# Fitting a nanobody to a DUF3883 domain

This site on a DUF3883 domain-containing protein from Priestia megaterium mixes aromatic and aliphatic side chains with histidines, acids and a glycine-rich loop. The chemical problem is to cover the greasy parts without leaving polar groups stripped of water and unpaired.

Target sequence: MGFNGEILVLNCEKQDLINHGRPDLAEQVVHTSVIEGDGAGFNTLSFTPHGEPKFIEVKTTTGGKGTPFTMTLNEVAFSEIHANHYYLYRLYNYNRIMNSGELYILEGDISRERELLATQFRVY

Starting nanobody: QVQLQESGGGSVQAGGSLRLSCVASGSIRSIYLMDWYRQAPGKQRELVAGISSGGSTNYGDFVKGRFTISRDNAKNTVYLQMDSLKPEDTAVYYCAAIIRTRSGRVGIYWGHGTQVTVSS

Predicted structure:
Amino acid sequence: MGFNGEILVLNCEKQDLINHGRPDLAEQVVHTSVIEGDGAGFNTLSFTPHGEPKFIEVKTTTGGKGTPFTMTLNEVAFSEIHANHYYLYRLYNYNRIMNSGELYILEGDISRERELLATQFRVY
Amino acid sequence: QVQLQESGGGSVQAGGSLRLSCVASGSIRSIYLMDWYRQAPGKQRELVAGISSGGSTNYGDFVKGRFTISRDNAKNTVYLQMDSLKPEDTAVYYCAAIIRTRSGRVGIYWGHGTQVTVSS
Repeated sequence: MGFNGEILVLNCEKQDLINHGRPDLAEQVVHTSVIEGDGAGFNTLSFTPHGEPKFIEVKTTTGGKGTPFTMTLNEVAFSEIHANHYYLYRLYNYNRIMNSGELYILEGDISRERELLATQFRVY
Repeated sequence: QVQLQESGGGSVQAGGSLRLSCVASGSIRSIYLMDWYRQAPGKQRELVAGISSGGSTNYGDFVKGRFTISRDNAKNTVYLQMDSLKPEDTAVYYCAAIIRTRSGRVGIYWGHGTQVTVSS
């Protein structure tokens, strides 16, 4: 379940900030679940311990580390524009019962870090 | 309700300078990122400069040290000092920001744009 994985990451981000002596930043970590249209391009706002914003997109799978994932055009564009603050968190081997999984992180412009294959097209 | 308002655009000769301002107003709890974009007719919108709430800045490659972004947090205002202007800098310049509203929602907000025209 993607939402439960997003909440897991949110809580981990809060705890990490508390552990770094920044409970003030942990209070500001928020799940940006309100995506009206495709405008946001990320689903979690967090911070570095130094106070820089982290714009995080969480992608959850019960599959293994190599399981492909999709990104919307808005998500790709956001990573290109805000590369200095963009993070894609891939939560894999996600266990729905235990609410647990393993994580890898892609930072910055996703189009420069991975090959993208177009899979859906809007026809006019 | 959040609004961004640009000002400071206009016409200038090549080699001249302009200073753009963008004021964010309304139901604002926090501003995490403020950016300047530009769009010339027939071209894609491109990042000119950005500044984070933590003070980190970045610039489009075409800027090459000619522009400086700054922020006044007390006034929810971002500035773009544009020096050594060239005709190819002619565009509509837009302010954008990532803002948390007082209701707690986080979103991207855009201004209406201000025209910058650089004549040779």

Numbering runs sequentially along each chain, without an antibody scheme. All structures and changes in binding here come from computation rather than experiment.

At the start, binder Tyr32 rests on target Leu45 and Phe47, and binder Leu33 on target Phe55 and His82. CDR2 hydrogen-bonds to target Glu52, while CDR3 reaches target Ala40, Phe55 and Phe78.

## 1. S56D

Swapping S56D in CDR2 leaves predicted binding about level. Binder Ser56 hydrogen-bonds to target Glu52, but the aspartate variant has no reliable pose to compare. The starting design stays.

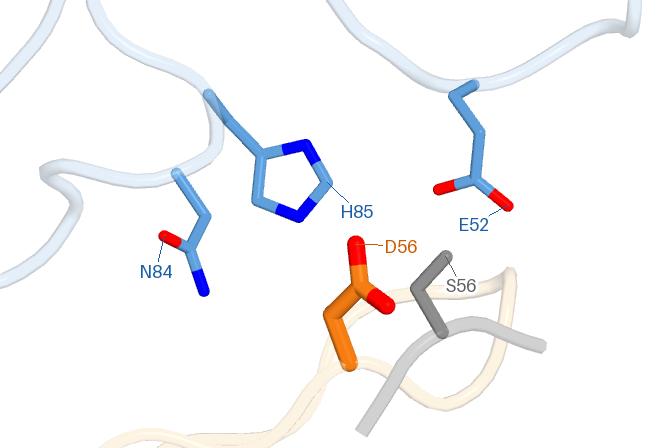
S56D near target Glu52, Asn84 and His85, with the old side chain gray, the new one orange and target residues blue. Throughout, dashed lines are the polar contacts of just the one model drawn; a bond that most other predictions lack is treated as absent in the text.

## 2. S53Q and R105Q

Together, S53Q in CDR2 and R105Q in CDR3 are computed to be neutral. Binder Gln53 hydrogen-bonds to the backbone of target Gly51, which serine only brushed, while position 105 trades a glancing contact with target Val34 for one with Ser33. Binder Ser56 loses its bond to target Glu52, perhaps cancelling the gain. Neither swap is kept.

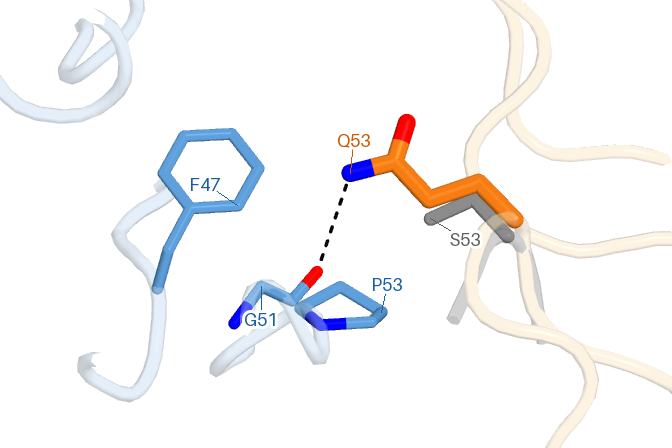
S53Q beside target Phe47, Gly51 and Pro53.

## 3. I108R

The CDR3 swap I108R gives a better predicted binder. Isoleucine packs against target Ala40, whereas arginine grazes target Asp38, Gly39, Asn74, Phe78, Ile81 and His82. Such light contacts hardly explain the gain, though a long, positive side chain may suit the acid and backbone carbonyls nearby. This becomes the best design so far.

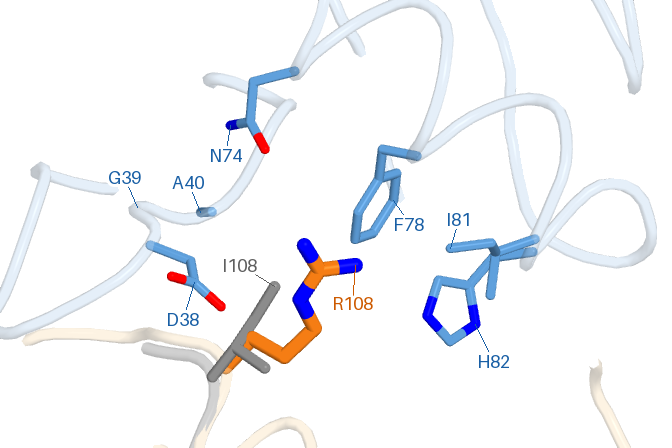
I108R among target Asp38, Gly39, Ala40, Asn74, Phe78, Ile81 and His82.

## 4. G107R

Next door, G107R makes little predicted difference. Arginine lies against target Ile35, which glycine scarcely reaches, but the added contact brings no evident benefit and the swap is dropped.

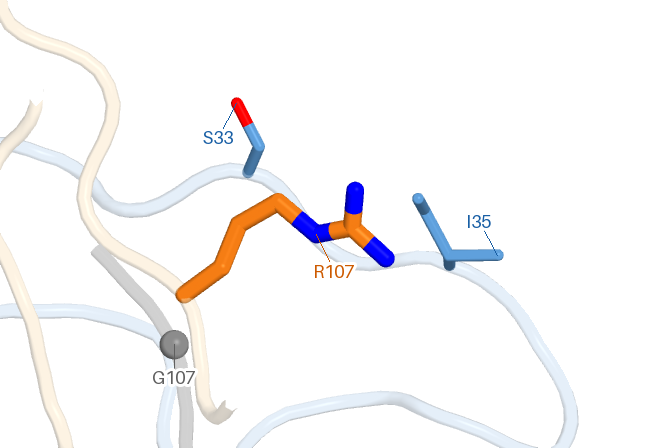
G107R near target Ser33 and Ile35.

## 5. R105E

Reversing a CDR3 charge with R105E is predicted to stabilize the complex. Arginine only skims target Ser33 and Ile35; glutamate, a good hydrogen-bond acceptor, bonds to Ser33 and packs against it.

The pose also shifts. Binder Tyr32 gains target Phe55, and binder Leu33 gains target Phe78. Binder Ser52 leaves target Glu52 and Pro53 and bonds to His85, while binder Tyr37 loses a bond to target His82. The benefit may therefore come partly from reseating the whole nanobody. Glu105 is carried forward.

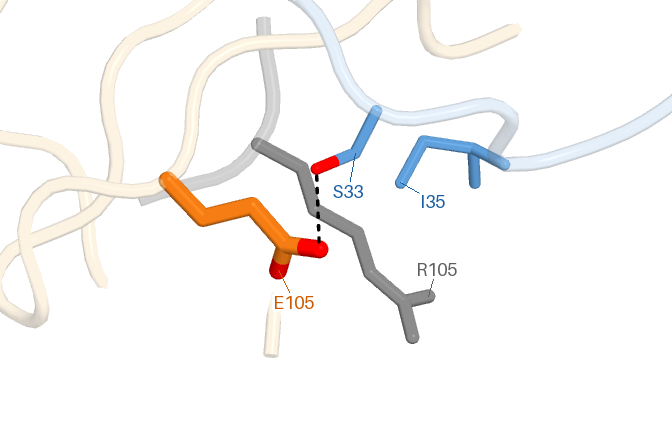
R105E beside target Ser33 and Ile35.

## 6. R108I

Restoring isoleucine with R108I yields a far poorer predicted binder. In the best design so far, binder Arg108 hydrogen-bonds to the backbone of target Ala40 and packs against Ala40 and Phe78. The variant has no dependable pose, but isoleucine's side chain could not supply that bond. Arginine stays.

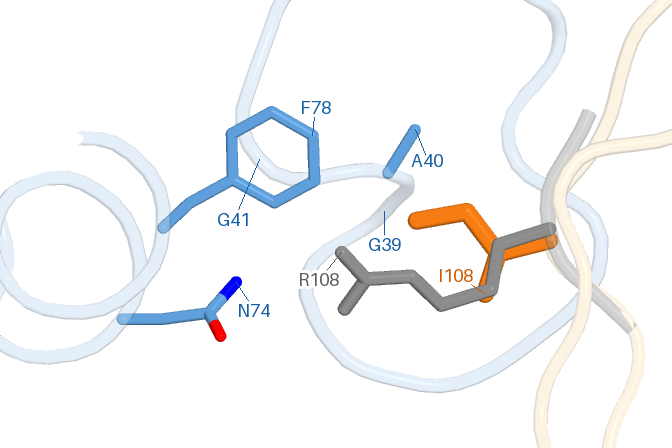
R108I, overlaid on the earlier pose, near target Gly39, Ala40, Gly41, Asn74 and Phe78.

## 7. Y109F

Predicted binding is essentially unchanged by Y109F in CDR3. Either ring packs against target Ile35, suggesting the hydroxyl matters little. Binder Trp110 gains a backbone hydrogen bond to target Glu36, yet the swap is not retained.

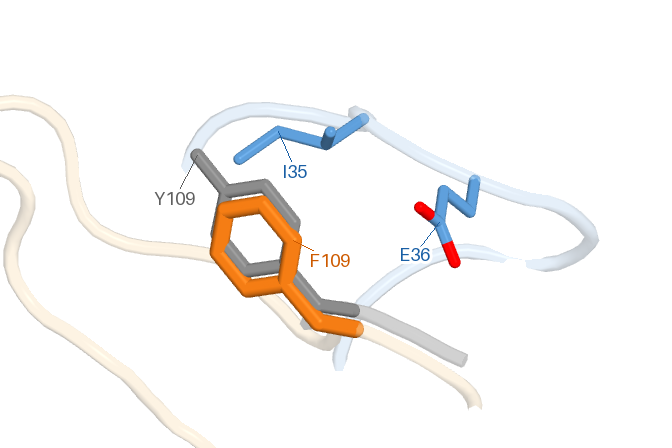
Y109F near target Ile35 and Glu36.

## 8. Y32S and R108Y

Pairing Y32S in CDR1 with R108Y in CDR3 is computed to be highly unfavorable, and no trustworthy pose emerges. The swaps remove the ring covering target Leu45, Phe47 and Phe55, along with the arginine that bonds to target Ala40. This round cannot divide the blame, and both are discarded.

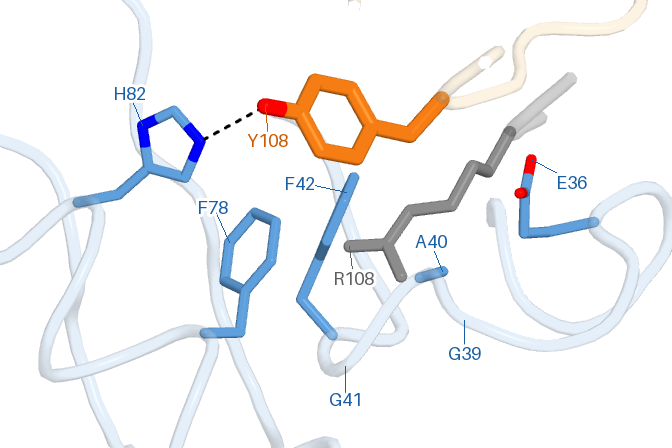
R108Y among target Glu36, Gly39, Ala40, Gly41, Phe42, Phe78 and His82.

## 9. G50R

In CDR2, G50R is predicted to destabilize the complex severely. Binder Gly50 lightly touches target Ile81 and His82, and there may be no room for arginine, although the variant's pose is too uncertain to confirm this. Glycine remains.

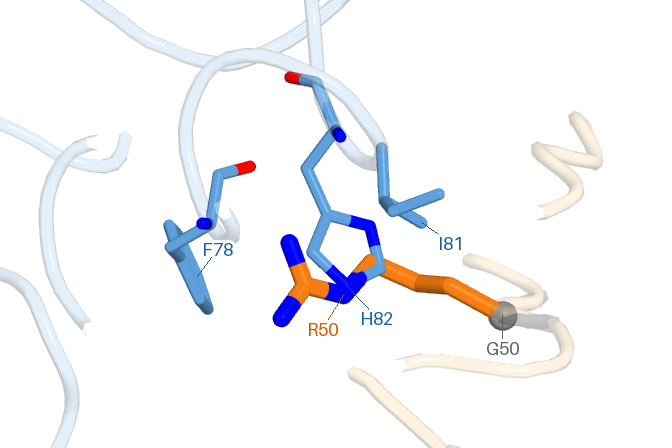
G50R, overlaid on the earlier pose, near target Phe78, Ile81 and His82.

## 10. S56D and T57N

The CDR2 pair S56D and T57N makes a better predicted binder. Where binder Ser56 merely brushes target Asn84 and His85, aspartate hydrogen-bonds to His85. Position 57 has no consistent target contact before or after.

Binder Tyr32 adds packing on target Pro53, binder Asp35 packs against target His82, and the backbone of binder Arg45 bonds to target Asn74. Meanwhile, binder Ser52 lets go of target His85, and binder Asn58 loses a bond to the target Ile81 backbone.

S56D alone was neutral in round 1, when position 56 bonded to the acidic target Glu52. A histidine neighbor plausibly suits it better, but neither swap is isolated in this setting. Both are kept.

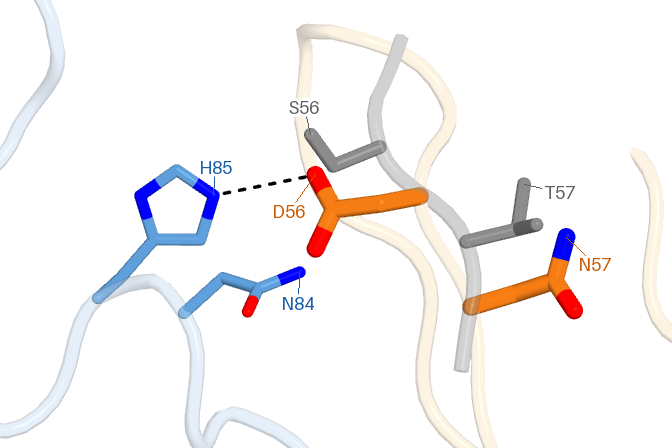
S56D and T57N with target Asn84 and His85.

## 11. D35F

The CDR1 swap D35F is computed to be strongly unfavorable and is rejected. Binder Asp35 both packs against and hydrogen-bonds to target His82. Phenylalanine cannot make that bond and may crowd the histidine, though its pose is unresolved.

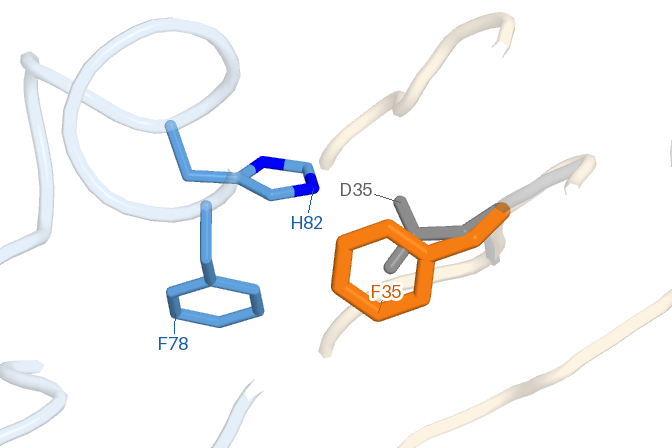
D35F, overlaid on the earlier pose, near target Phe78 and His82.

## 12. R108Y

On its own, R108Y gives a poorer predicted binder. Tyrosine packs against target Gly39 and Ala40 but lacks arginine's bond to the Ala40 backbone. As with isoleucine, packing seems an inadequate substitute for a flexible, charged donor, so Arg108 stays.

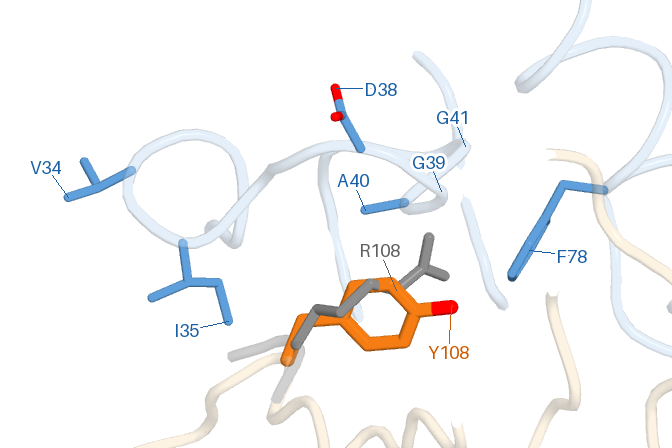
R108Y among target Val34, Ile35, Asp38, Gly39, Ala40, Gly41 and Phe78.

## 13. L33S and D35Y

Combining L33S and D35Y in CDR1 is predicted to destabilize the complex greatly, leaving no credible pose. Serine is probably too small to replace leucine against target Phe55, Phe78 and His82, while tyrosine removes the carboxylate paired with His82. Either could be responsible, and neither is kept.

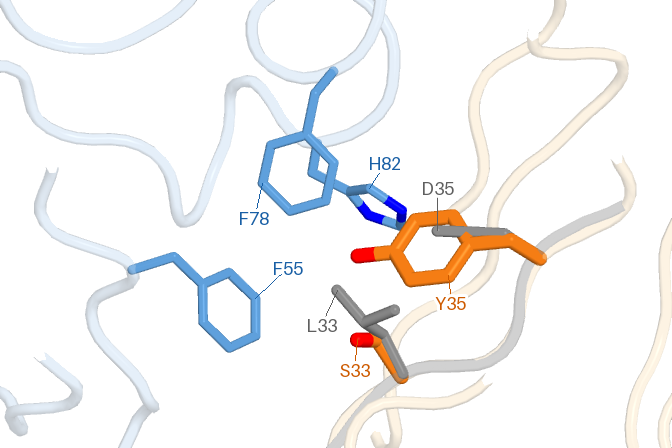
L33S and D35Y, overlaid on the earlier pose, near target Phe55, Phe78 and His82.

## 14. N58Y

With N58Y in CDR2, the nanobody is a much poorer predicted binder. Both residues pack against target Ile81, but only asparagine bonds to the backbone of target Glu80. Binder Tyr109 gains packing on target Ile35, while binder Asp35, Arg45 and Leu47 lose contacts with target His82, Asn74 and Ala77, respectively. The ring may unsettle the fit along this helix, and it is dropped.

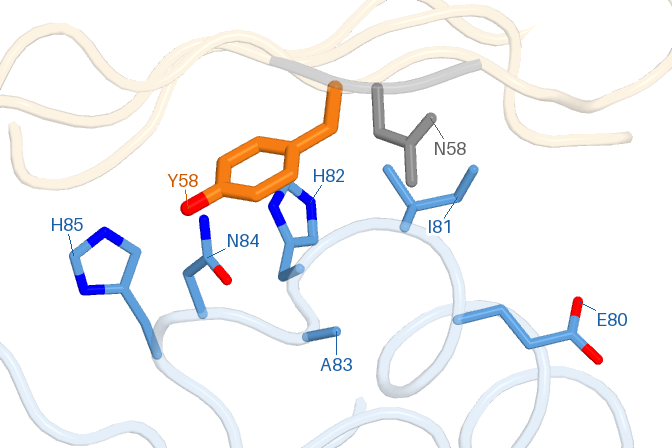
N58Y beside target Glu80 through His85.

## 15. R100N

Shortening a CDR3 side chain with R100N is computed to be very unfavorable. Arginine packs against target Gln28 and bonds to its backbone; asparagine still bonds to Gln28 but loses the packing. Binder Tyr32 and Val106 gain contacts with Gln28, and the binder Leu47 backbone bonds to target Asn74. However, binder Asp35 loses packing on target His82, binder Asp56 its bond to target His85, and binder Val106 its packing on target Thr32. Arginine's reach may help hold the wider interface in place, and it is retained.

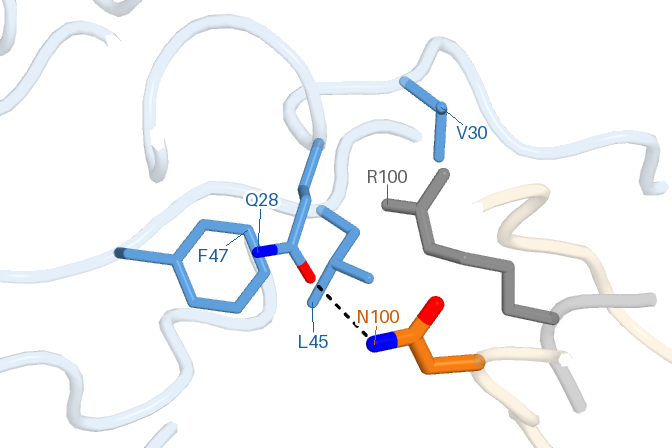
R100N near target Gln28, Val30, Leu45 and Phe47.

## What this target wants

The best design overall comes from round 10 and carries S56D, T57N, R105E and I108R. It is a far better predicted binder than the start, with moderate confidence in its modelled interface.

Final nanobody: QVQLQESGGGSVQAGGSLRLSCVASGSIRSIYLMDWYRQAPGKQRELVAGISSGGDNNYGDFVKGRFTISRDNAKNTVYLQMDSLKPEDTAVYYCAAIIRTRSGEVGRYWGHGTQVTVSS

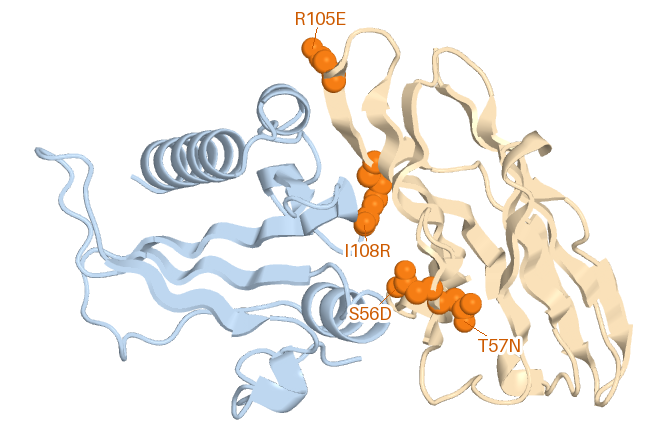
The final complex, with the target pale blue, the binder pale orange and changed side chains as orange spheres.

The predictions favor a hydrophobic center: binder Tyr32 and Leu33 over the target's phenylalanines, framework Leu47 against target Ala77, Phe78 and Ile81, Ile98 on target Phe42, and Val106 on target Val30, Thr32 and Leu45. These roles rest mainly on modelled contacts, since none was changed alone.

Around that center, they favor binder aspartates at 35 and 56 facing target His82 and His85, and Asn58, Arg100 and Arg108 bonding to the target backbone at Glu80, Gln28 and Ala40. Glutamate is preferred to arginine at binder position 105, although its bond to target Ser33 is not evident in the final model.

They argue against aromatic rings at binder positions 35, 58 and 108, isoleucine at 108, arginine in place of Gly50, and shortening Arg100 to asparagine.